A nanobody against Thermotoga maritima glucokinase

A phenylalanine, set in a helix among charged neighbours, was the most distinctive residue of this site on glucokinase from Thermotoga maritima, the enzyme that phosphorylates glucose. Every structure and every effect on binding described here was a computer model's prediction, and none was measured.

Target: MPKLKLIGVDLGGTTFSVGLVSEDGKILKKVTRDTLVENGKEDVIRRIAETILEVSDGEEAPYVGIGSPGSIDRENGIVRFSPNFPDWHNVPLTDELAKRTGKKVFLENDANAFVLGEKWFGAGRGHDHIVALTLGTGIGGGVVTHGYLLTGRDGIGAELGHVVVEPNGPMCNCGTRGCLEAVASATAIRRFLREGYKKYHSSLVYKLAGSPEKADAKHLFDAARQGDRFALMIRDRVVDALARAVAGYIHIFNPEIVIIGGGISRAGEILFGPLREKVVDYIMPSFVGTYEVVASPLVEDAGILGAASIIKERIGG

Starting nanobody: EVQLVESGGGLVQPGGSLRLSCAASGFTFSEYAMYWVRQAPGKGLEWVSEISGSGGDTKYPDSVKGRFTISRDNAKNTLYLQMNSLRPEDTAVYYCAADYSYGKWTSEFDVRGQGTLVTVSS

Predicted structure:
């Protein structure tokens, strides 16, 4: 039997990427373009469609999976709204792309696509109970339970980044205070580093970055590996926030595996070692030894592979 | 400051060869995967090759597999792309790129050099 090739679209507010993916998760071709949200939704949709056709030229690839930020109606292929696309209201994205490409298009939220990517191509393979987090500019989450994506009553479940971990903590862009996203995201880390400069300007973080304005998570973790006291203080806050959240997910979902992706997960053991230890401090004894906490193996391919996995989920599952 | 500087581009006939270089500075080169990407006029950025930080794992799209070889010299902080059996459709500006940033940040998540032009024409 000829193996179908999968098309994954990782749609973001700044760029989108389209990948051609083998059934076993190898990226065969990938094209990235600026999203240019300011040009309007018709231009964005047209440019996505053109890129789909560019990537799939000469290939047997009748299906497209698209991961989109925001609230989606997955049954009807509609993006209800997204902070990344302020003027998008109930956009029939799958129908519009199907018209322009002649392909069958499936839509999922980008964080849910991430956990599906892990289920089909990543560390979630062979597991029916998966919790996944992506630690980037925000924190997205997804849950597979009993082998199926958890979507909730209205399709908006598993907003894992918005559990409260610091009741009197920083304001979150969602309008509440102390969300995991407000403490452990790349955005949160940059804010802590800018705010900390006045008191901690001698920290190695700022020497590595060259200025407080350029300081980011990479500089934080590099400095933490070298024993910098300020970097370790911020790392410990991030670890504690993640541990509280992950402990909650363990208690609620009883997962086989907790997968952490996104750029911050590249920190490696300076993050994951303390995180695994700290999670134990927050769980009931009956959960010790029932789960693993791992970095996503998909890394920067996670967006495209997650989008492609929507096809496998909808057709193969 | 992270810098990537590409060189080695030029005009070559179909079937010819070129070797591109990318000099890296401002980060611990050996810790990061490195990439070659290319952009033909009016097209998006196309992934061309990837190499792990150690150099032990390489990946290619089908369009260049068997013709292009990515390599790195971690002692010299230099990335290479050996391009053989060049075709007119390989004509593009070639960029090296590093996965420097954590997460989907703004432009600093995706560090690229200024590029080097490769033209394949008879």
């Amino acid at each position: 039997m000829p193996k179908l090739k999968l098309i994954g679209v990782d749609l973001g507010g700044t760029t989108f990427s389209v990948g051609l993916v083998s059934e076993d998760g190898k990226i065969l071709k990938k094209v990235t373009r600026d999203t240019l949200v300011e040009n309007g939704k018709e231009d964005v949709i047209r440019r996505i469609a053109e890129t789909i056709l560019e990537v799939s030229d000469g290939e047997e690839a009748p299906y497209v999976g698209i991961g989109s930020p925001g609230s989606i109606d997955r049954e009807n292929g509609i993006v209800r709204f997204s902070p990344n696309f302020p003027d998008w209201h109930n956009v029939p994205l799958t129908d519009e792309l199907a018209k322009r490409t002649g392909k069958k298009v499936f839509l999922e939220n980008d964080a849910n696509a991430f956990v599906l990517g892990e289920k089909w191509f990543g560390a979630g393979r062979g597991h029916d109970h998966i919790v996944a987090l992506t630690l980037g500019t925000g924190i997205g989450g997804g849950v597979v339970t009993h082998g199926y994506l958890l979507t909730g009553r209205d399709g908006i479940g598993a907003e894992l980044g918005h559990v409260v971990v610091e009741p009197n903590g920083p304001m979150c862009n969602c309008g509440t205070r102390g969300c995991l996203e407000a403490v452990a995201s790349a955005t949160a880390i940059r804010r802590f580093l800018r705010e900390g400069y006045k008191k901690y300007h001698s920290s190695l973080v700022y020497k590595l970055a060259g200025s407080p304005e350029k300081a980011d998570a990479k500089h934080l973790f590099d400095a933490a590996r070298q024993g910098d006291r300020f970097a370790l203080m911020i790392r410990d806050r991030v670890v504690d926030a993640l541990a509280r959240a992950v402990a909650g997910y363990i208690h609620i979902f009883n997962p086989e595996i907790v997968i952490i992706g996104g750029g911050i997960s590249r920190a490696g053991e300076i993050l994951f070692g303390p995180l695994r230890e700290k999670v134990v401090d927050y769980i009931m004894p009956s959960f010790v030894g029932t789960y693993e906490v791992v970095a996503s193996p998909l890394v920067e391919d996670a967006g495209i592979l997650g989008a492609a996995s929507i096809i496998k989920e909808r057709i193969g599952g | 400051e992270v810098q990537l500087v590409e060189s080695g581009g030029g005009l070559v006939q179909p079937g010819g060869s070129l070797r591109l270089s990318c000099a890296a500075s401002g980060f611990t080169f050996s810790e990061y995967a490195m990439y070659w990407v290319r952009q033909a006029p009016g097209k998006g950025l196309e992934w061309v090759s990837e190499i792990s930080g150690s150099g032990g794992d390489t990946k290619y799209p089908d369009s260049v597999k068997g013709r292009f070889t990515i390599s790195r010299d971690n002692a010299k902080n230099t990335l290479y792309l050996q391009m053989n059996s060049l075709r007119p459709e390989d004509t593009a500006v070639y960029y090296c790129a590093a996965d420097y940033s954590y997460g989907k940040w703004t432009s600093e998540f995706d560090v690229r050099g200024q590029g080097t032009l490769v033209t394949v024409s008879s």

All mutations were in the nanobody, whose residues are numbered sequentially rather than by an antibody scheme.

Mutant 1. In CDR3, changing threonine 106 to glycine, serine 107 to aspartate and phenylalanine 109 to tyrosine left computed binding about the same. Neither this mutant nor the starting nanobody could be placed reliably on the target, and the start remained the current lead.

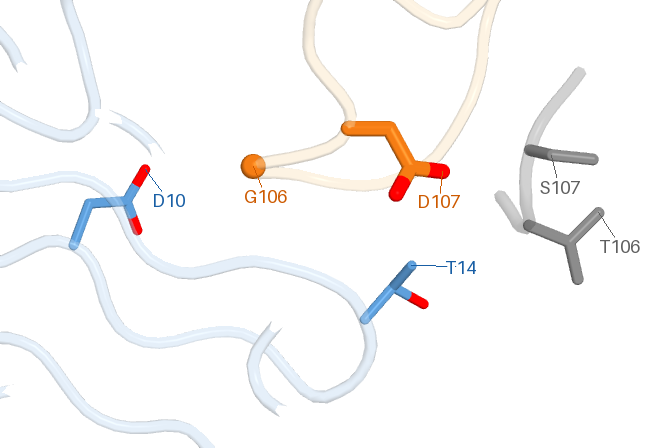
Serine 107 to aspartate and threonine 106 to glycine near target Asp10 and Thr14, with the old binder overlaid on the new pose, old side chains gray, new ones orange and target residues blue. Each close-up shows one of several predicted models, with close polar atoms joined by dashes; some don't hold up in repeat predictions, and the text doesn't count them.

Mutant 2. Lysine 59 to tyrosine in CDR2, with tyrosine 102 to arginine and phenylalanine 109 to methionine in CDR3, performed just as poorly in silico. There was still no dependable binding geometry to interpret, and the mutations were dropped.

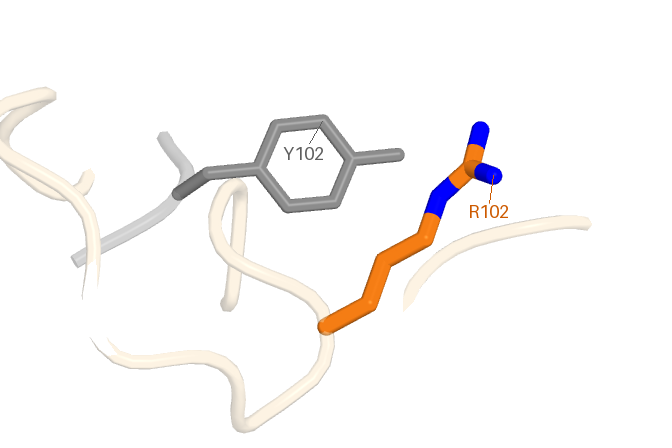
Tyrosine 102 to arginine, with the old binder overlaid and no target residue near enough to draw.

Mutant 3. Tyrosine 102 to tryptophan, tryptophan 105 to tyrosine, threonine 106 to glycine and phenylalanine 109 to tyrosine produced a large predicted gain. A defined complex emerged, with binder Trp102 nestled against target Ala217, Lys218, Phe221, Gly263, Ile264, Arg266 and Ala267. Binder Tyr105 lay against target Ala302 and Gly303, while Gly106 and Tyr109 only grazed the enzyme. The broad indole plausibly suited the mix of nonpolar groups and long lysine and arginine stems, although no single mutation could be credited. This became the current lead.

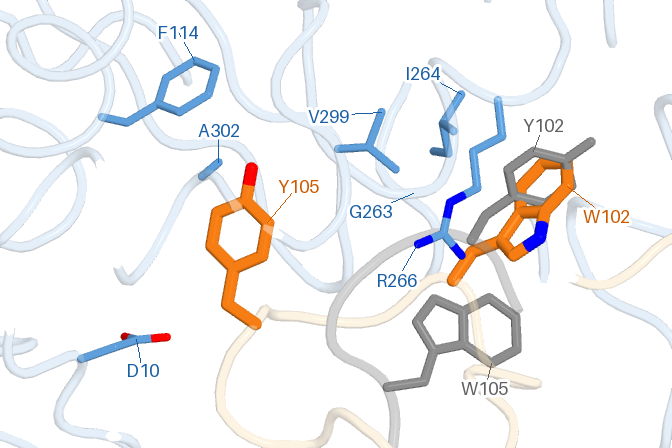
Tyrosine 102 to tryptophan and tryptophan 105 to tyrosine, with target residues including Phe114, Ile264, Arg266 and Ala302.

Mutant 4. Glycine 106 to serine made no appreciable difference to predicted binding. Glycine had brushed target Asp10, and serine brushed Thr15 too, suggesting a peripheral position with room for a small side chain. Contacts elsewhere were both made and broken. Glycine stayed.

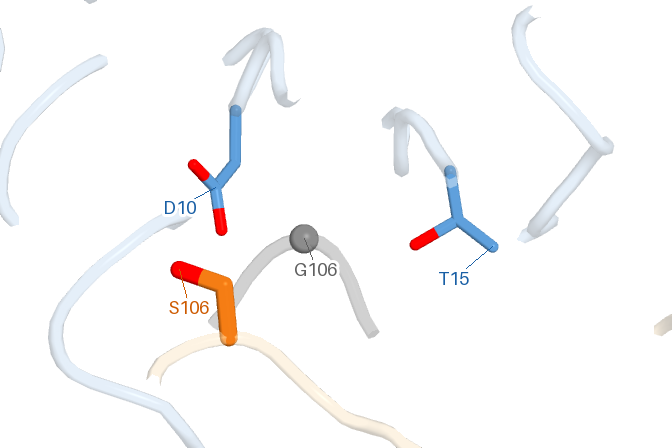
Glycine 106 to serine beside target Asp10 and Thr15.

Mutant 5. With tyrosine 35 to phenylalanine in CDR1 and tyrosine 109 to aspartate, computed binding went down sharply, and the pair was rejected. The nanobody no longer had a reliable placement. Binder Tyr35 had hydrogen-bonded to target Glu300, which phenylalanine, lacking the hydroxyl, could not do. The other mutation put a charge where a ring had skimmed target Lys30 and Thr32. Either could have been responsible.

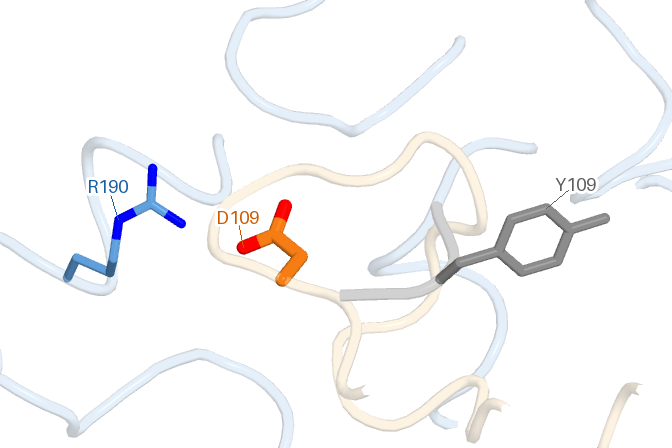
Tyrosine 109 to aspartate with target Arg190, the old binder overlaid.

Mutant 6. Lysine 104 to arginine with tyrosine 105 to tryptophan, both in CDR3, outperformed the current lead in silico and replaced it. Lysine had scarcely reached target Thr137, whereas arginine formed salt bridges with target Asp10 and Asp110 and a hydrogen bond to the Leu11 backbone. Tryptophan kept tyrosine's packing, extended it to target Asp110, Phe114 and Thr134, and hydrogen-bonded to Asp10. Binder Asp99 also paired with target Arg266. Both charge matching and a larger ring may have helped.

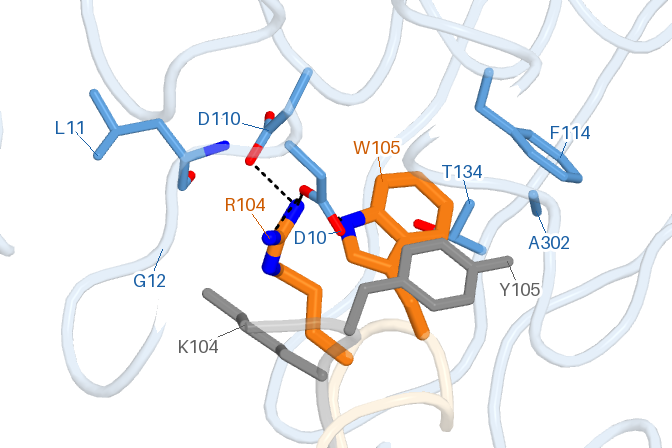
Lysine 104 to arginine and tyrosine 105 to tryptophan among target residues including Asp10, Leu11, Asp110 and Phe114.

Mutant 7. Alanine 98 to arginine, tryptophan 102 to tyrosine and arginine 104 to aspartate brought a large predicted loss and were discarded. No credible complex remained. These CDR3 mutations shrank the ring against target Phe221, reversed the charge facing target Asp10 and Asp110, and added bulk where alanine had made no lasting contact. Their effects could not be separated.

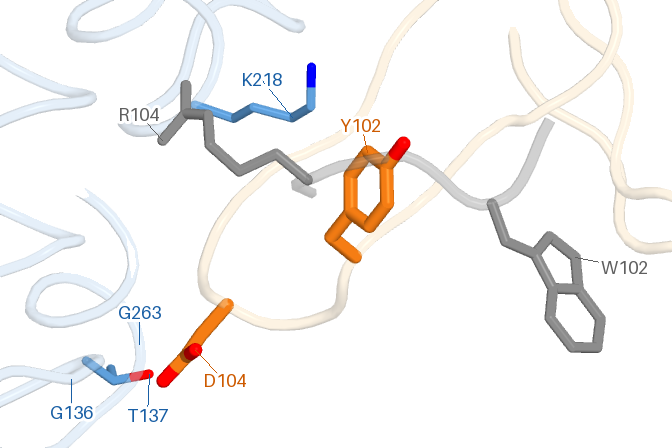
Tryptophan 102 to tyrosine and arginine 104 to aspartate near target Thr137, Lys218 and Gly263, the old binder overlaid.

Mutant 8. A mutant combining alanine 98 to arginine, arginine 104 to glutamate and tryptophan 105 to tyrosine was expected to be a far weaker binder and was set aside. Its placement was uncertain even with binder Trp102 intact. Losing the bonds to the target's aspartates, or accommodating binder Arg98, may have unsettled the loop.

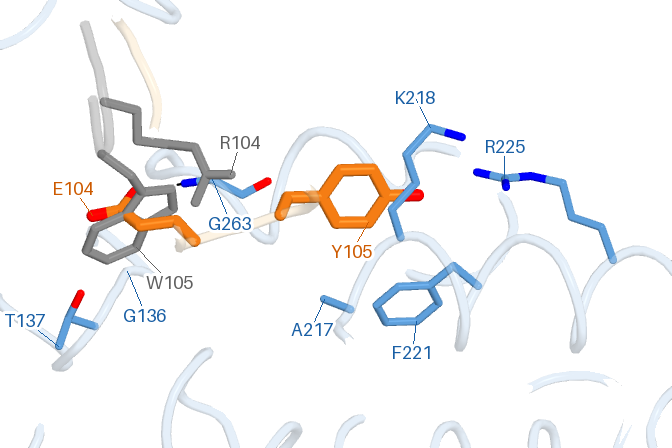
Tryptophan 105 to tyrosine and arginine 104 to glutamate near target Thr137, Lys218 and Phe221, the old binder overlaid.

Mutant 9. Alanine 98 to arginine with tyrosine 100 to proline underperformed badly in silico, leaving the current lead unchanged. Neither new residue engaged the target steadily. The hydrogen bond from binder Tyr100 to target His219 vanished, and binder Trp105 lost target Asp10, Asp110 and Gly303, suggesting a reshaped CDR3. A new salt bridge from framework Glu46 to target Lys29 apparently could not compensate.

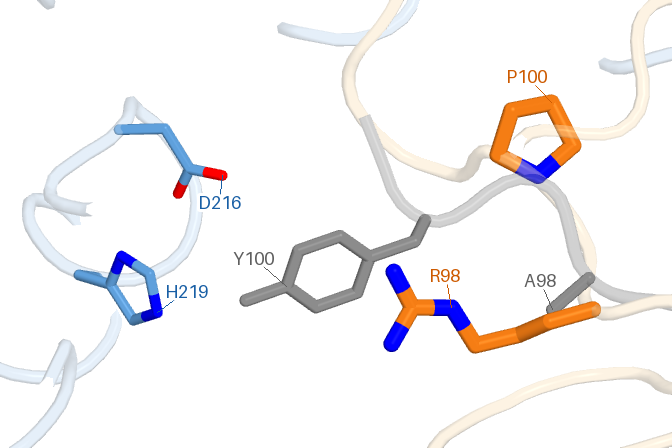
Alanine 98 to arginine and tyrosine 100 to proline, with target Asp216 and His219.

Mutant 10. On changing glutamate 50 to arginine in CDR2, computed binding went down. Locally the exchange looked favorable, since glutamate had sat near the like charges of target Glu300 and Asp301, and arginine formed a salt bridge with Glu300. However, binder Tyr100 lost target His219, and binder Arg104 and Trp105 lost target Asp110. These losses may have outweighed the new contacts, and glutamate was retained.

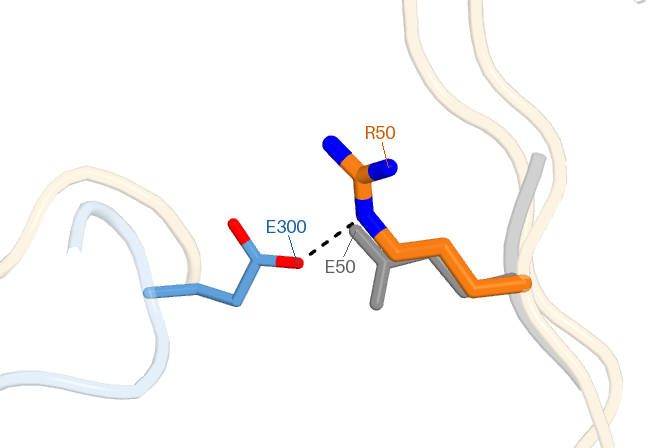
Glutamate 50 to arginine beside target Glu300.

Mutant 11. Aspartate 99 to glutamate, tyrosine 100 to proline and arginine 104 to aspartate gave a slight predicted gain and were carried forward. Binder Glu99 preserved the salt bridge to target Arg266. Proline gave up target His219, aspartate forfeited arginine's salt bridges and merely grazed target Thr137, and binder Trp105 withdrew from target Asp10, Asp110 and Phe114. In exchange, binder Glu108 gained a hydrogen bond to target Ser17 and a salt bridge to Lys30. The contacts alone did not explain the net improvement.

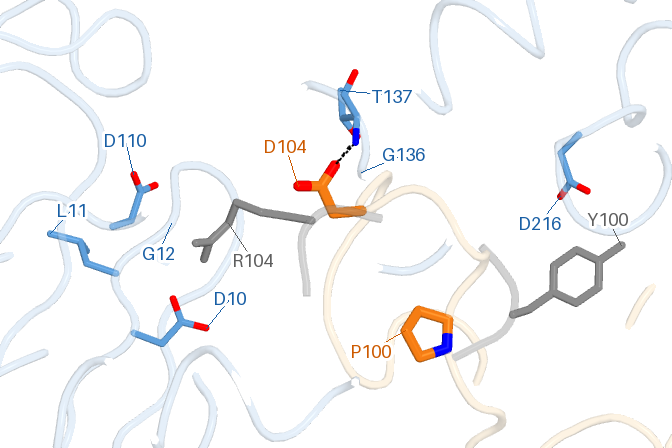
Arginine 104 to aspartate and tyrosine 100 to proline, with target residues including Asp10, Asp110, Thr137 and Asp216.

Mutant 12. Alanine 98 to arginine, aspartate 104 to lysine and tryptophan 105 to tyrosine probably underperformed the current lead in silico and were not kept. Neither basic residue found a steady partner, although the tyrosine rested more fully on target Thr137 than tryptophan had. Binder Tyr109 lost its packing with target Thr32, and binder Glu99 approached target Glu300, a possible repulsion.

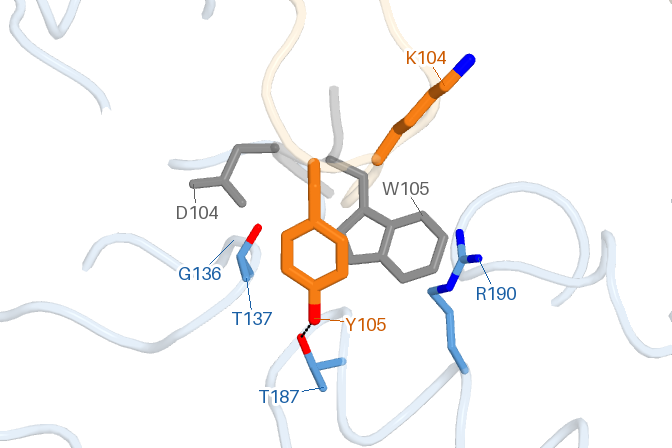
Tryptophan 105 to tyrosine and aspartate 104 to lysine near target Thr137, Thr187 and Arg190.

Mutant 13. Reverting glutamate 99 to aspartate, proline 100 to tyrosine and tryptophan 102 to tyrosine led to a predicted loss, so the current lead stood. The salt bridge to target Arg266 survived, and binder Tyr100 leaned on target Lys218. Binder Tyr102 kept most of tryptophan's neighbours, trading target Ala267 for Ile264. Poorer filling by the smaller ring was a plausible cause, though it was not isolated.

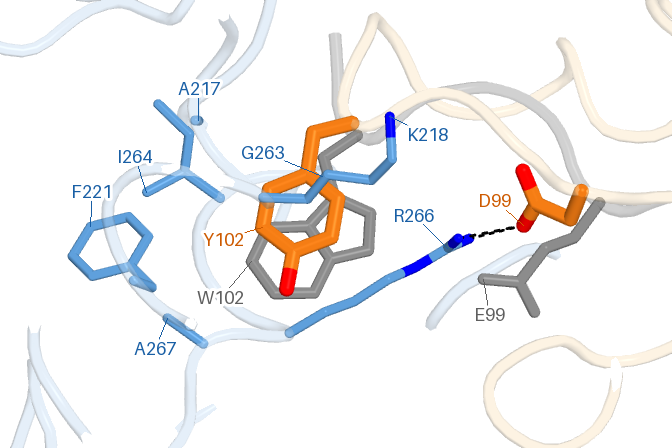
Tryptophan 102 to tyrosine and glutamate 99 to aspartate among target residues including Lys218, Phe221, Arg266 and Ala267.

Mutant 14. Aspartate 104 to tyrosine was expected to make a weaker binder and was rejected. The ring reached target Arg190, but binder Tyr32 lost target Lys218 and binder Glu108 lost target Ser17. Binder Glu99 and Glu108 also came near target Glu300, suggesting that the bulkier residue shifted the interface unfavorably.

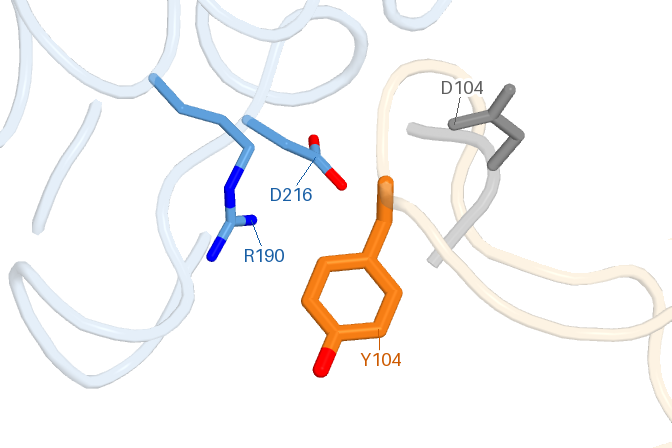
Aspartate 104 to tyrosine with target Arg190 and Asp216, the old binder overlaid.

Mutant 11 was the best design overall. It far outperformed the start in silico, with an interface predicted at moderate confidence.

Final nanobody: EVQLVESGGGLVQPGGSLRLSCAASGFTFSEYAMYWVRQAPGKGLEWVSEISGSGGDTKYPDSVKGRFTISRDNAKNTLYLQMNSLRPEDTAVYYCAAEPSWGDWGSEYDVRGQGTLVTVSS

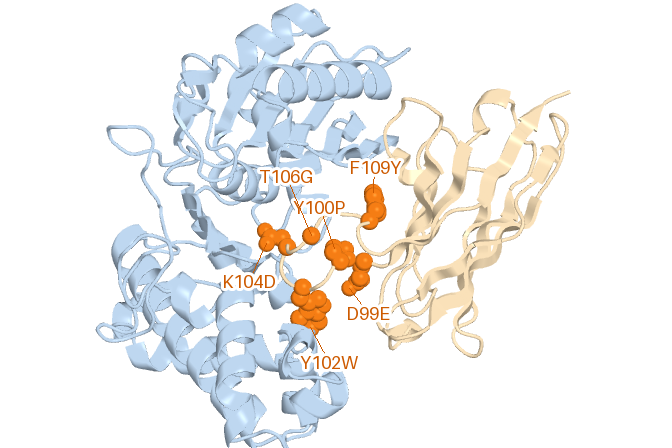
The final complex, with the target pale blue, the binder pale orange and side chains that differ from the start as orange spheres.

The predictions favored a large aromatic at binder position 102, with tryptophan lying against target Phe221 and its neighbours. They also favored an acid at 99 facing target Arg266, glutamate at 108 facing target Ser17 and Lys30, and tyrosines at 35 and 109 meeting target Glu300 and Thr32, respectively. In the final model, binder Glu31 and Lys59 added salt bridges to target Lys218 and Asp301, while framework Leu45, Trp47 and Asp62 made backbone hydrogen bonds along the target strand from Leu28 to Thr32. These roles were inferred from contacts and combined mutations.

Binder position 104 accepted arginine or aspartate depending on the surrounding loop, and 106 accepted glycine or serine. The predictions argued against tyrosine at 104, arginine at 50 and, less certainly, arginine at 98, which appeared only in losing mutants but never alone. They did not favor an attractive local contact that came at the cost of established ones elsewhere.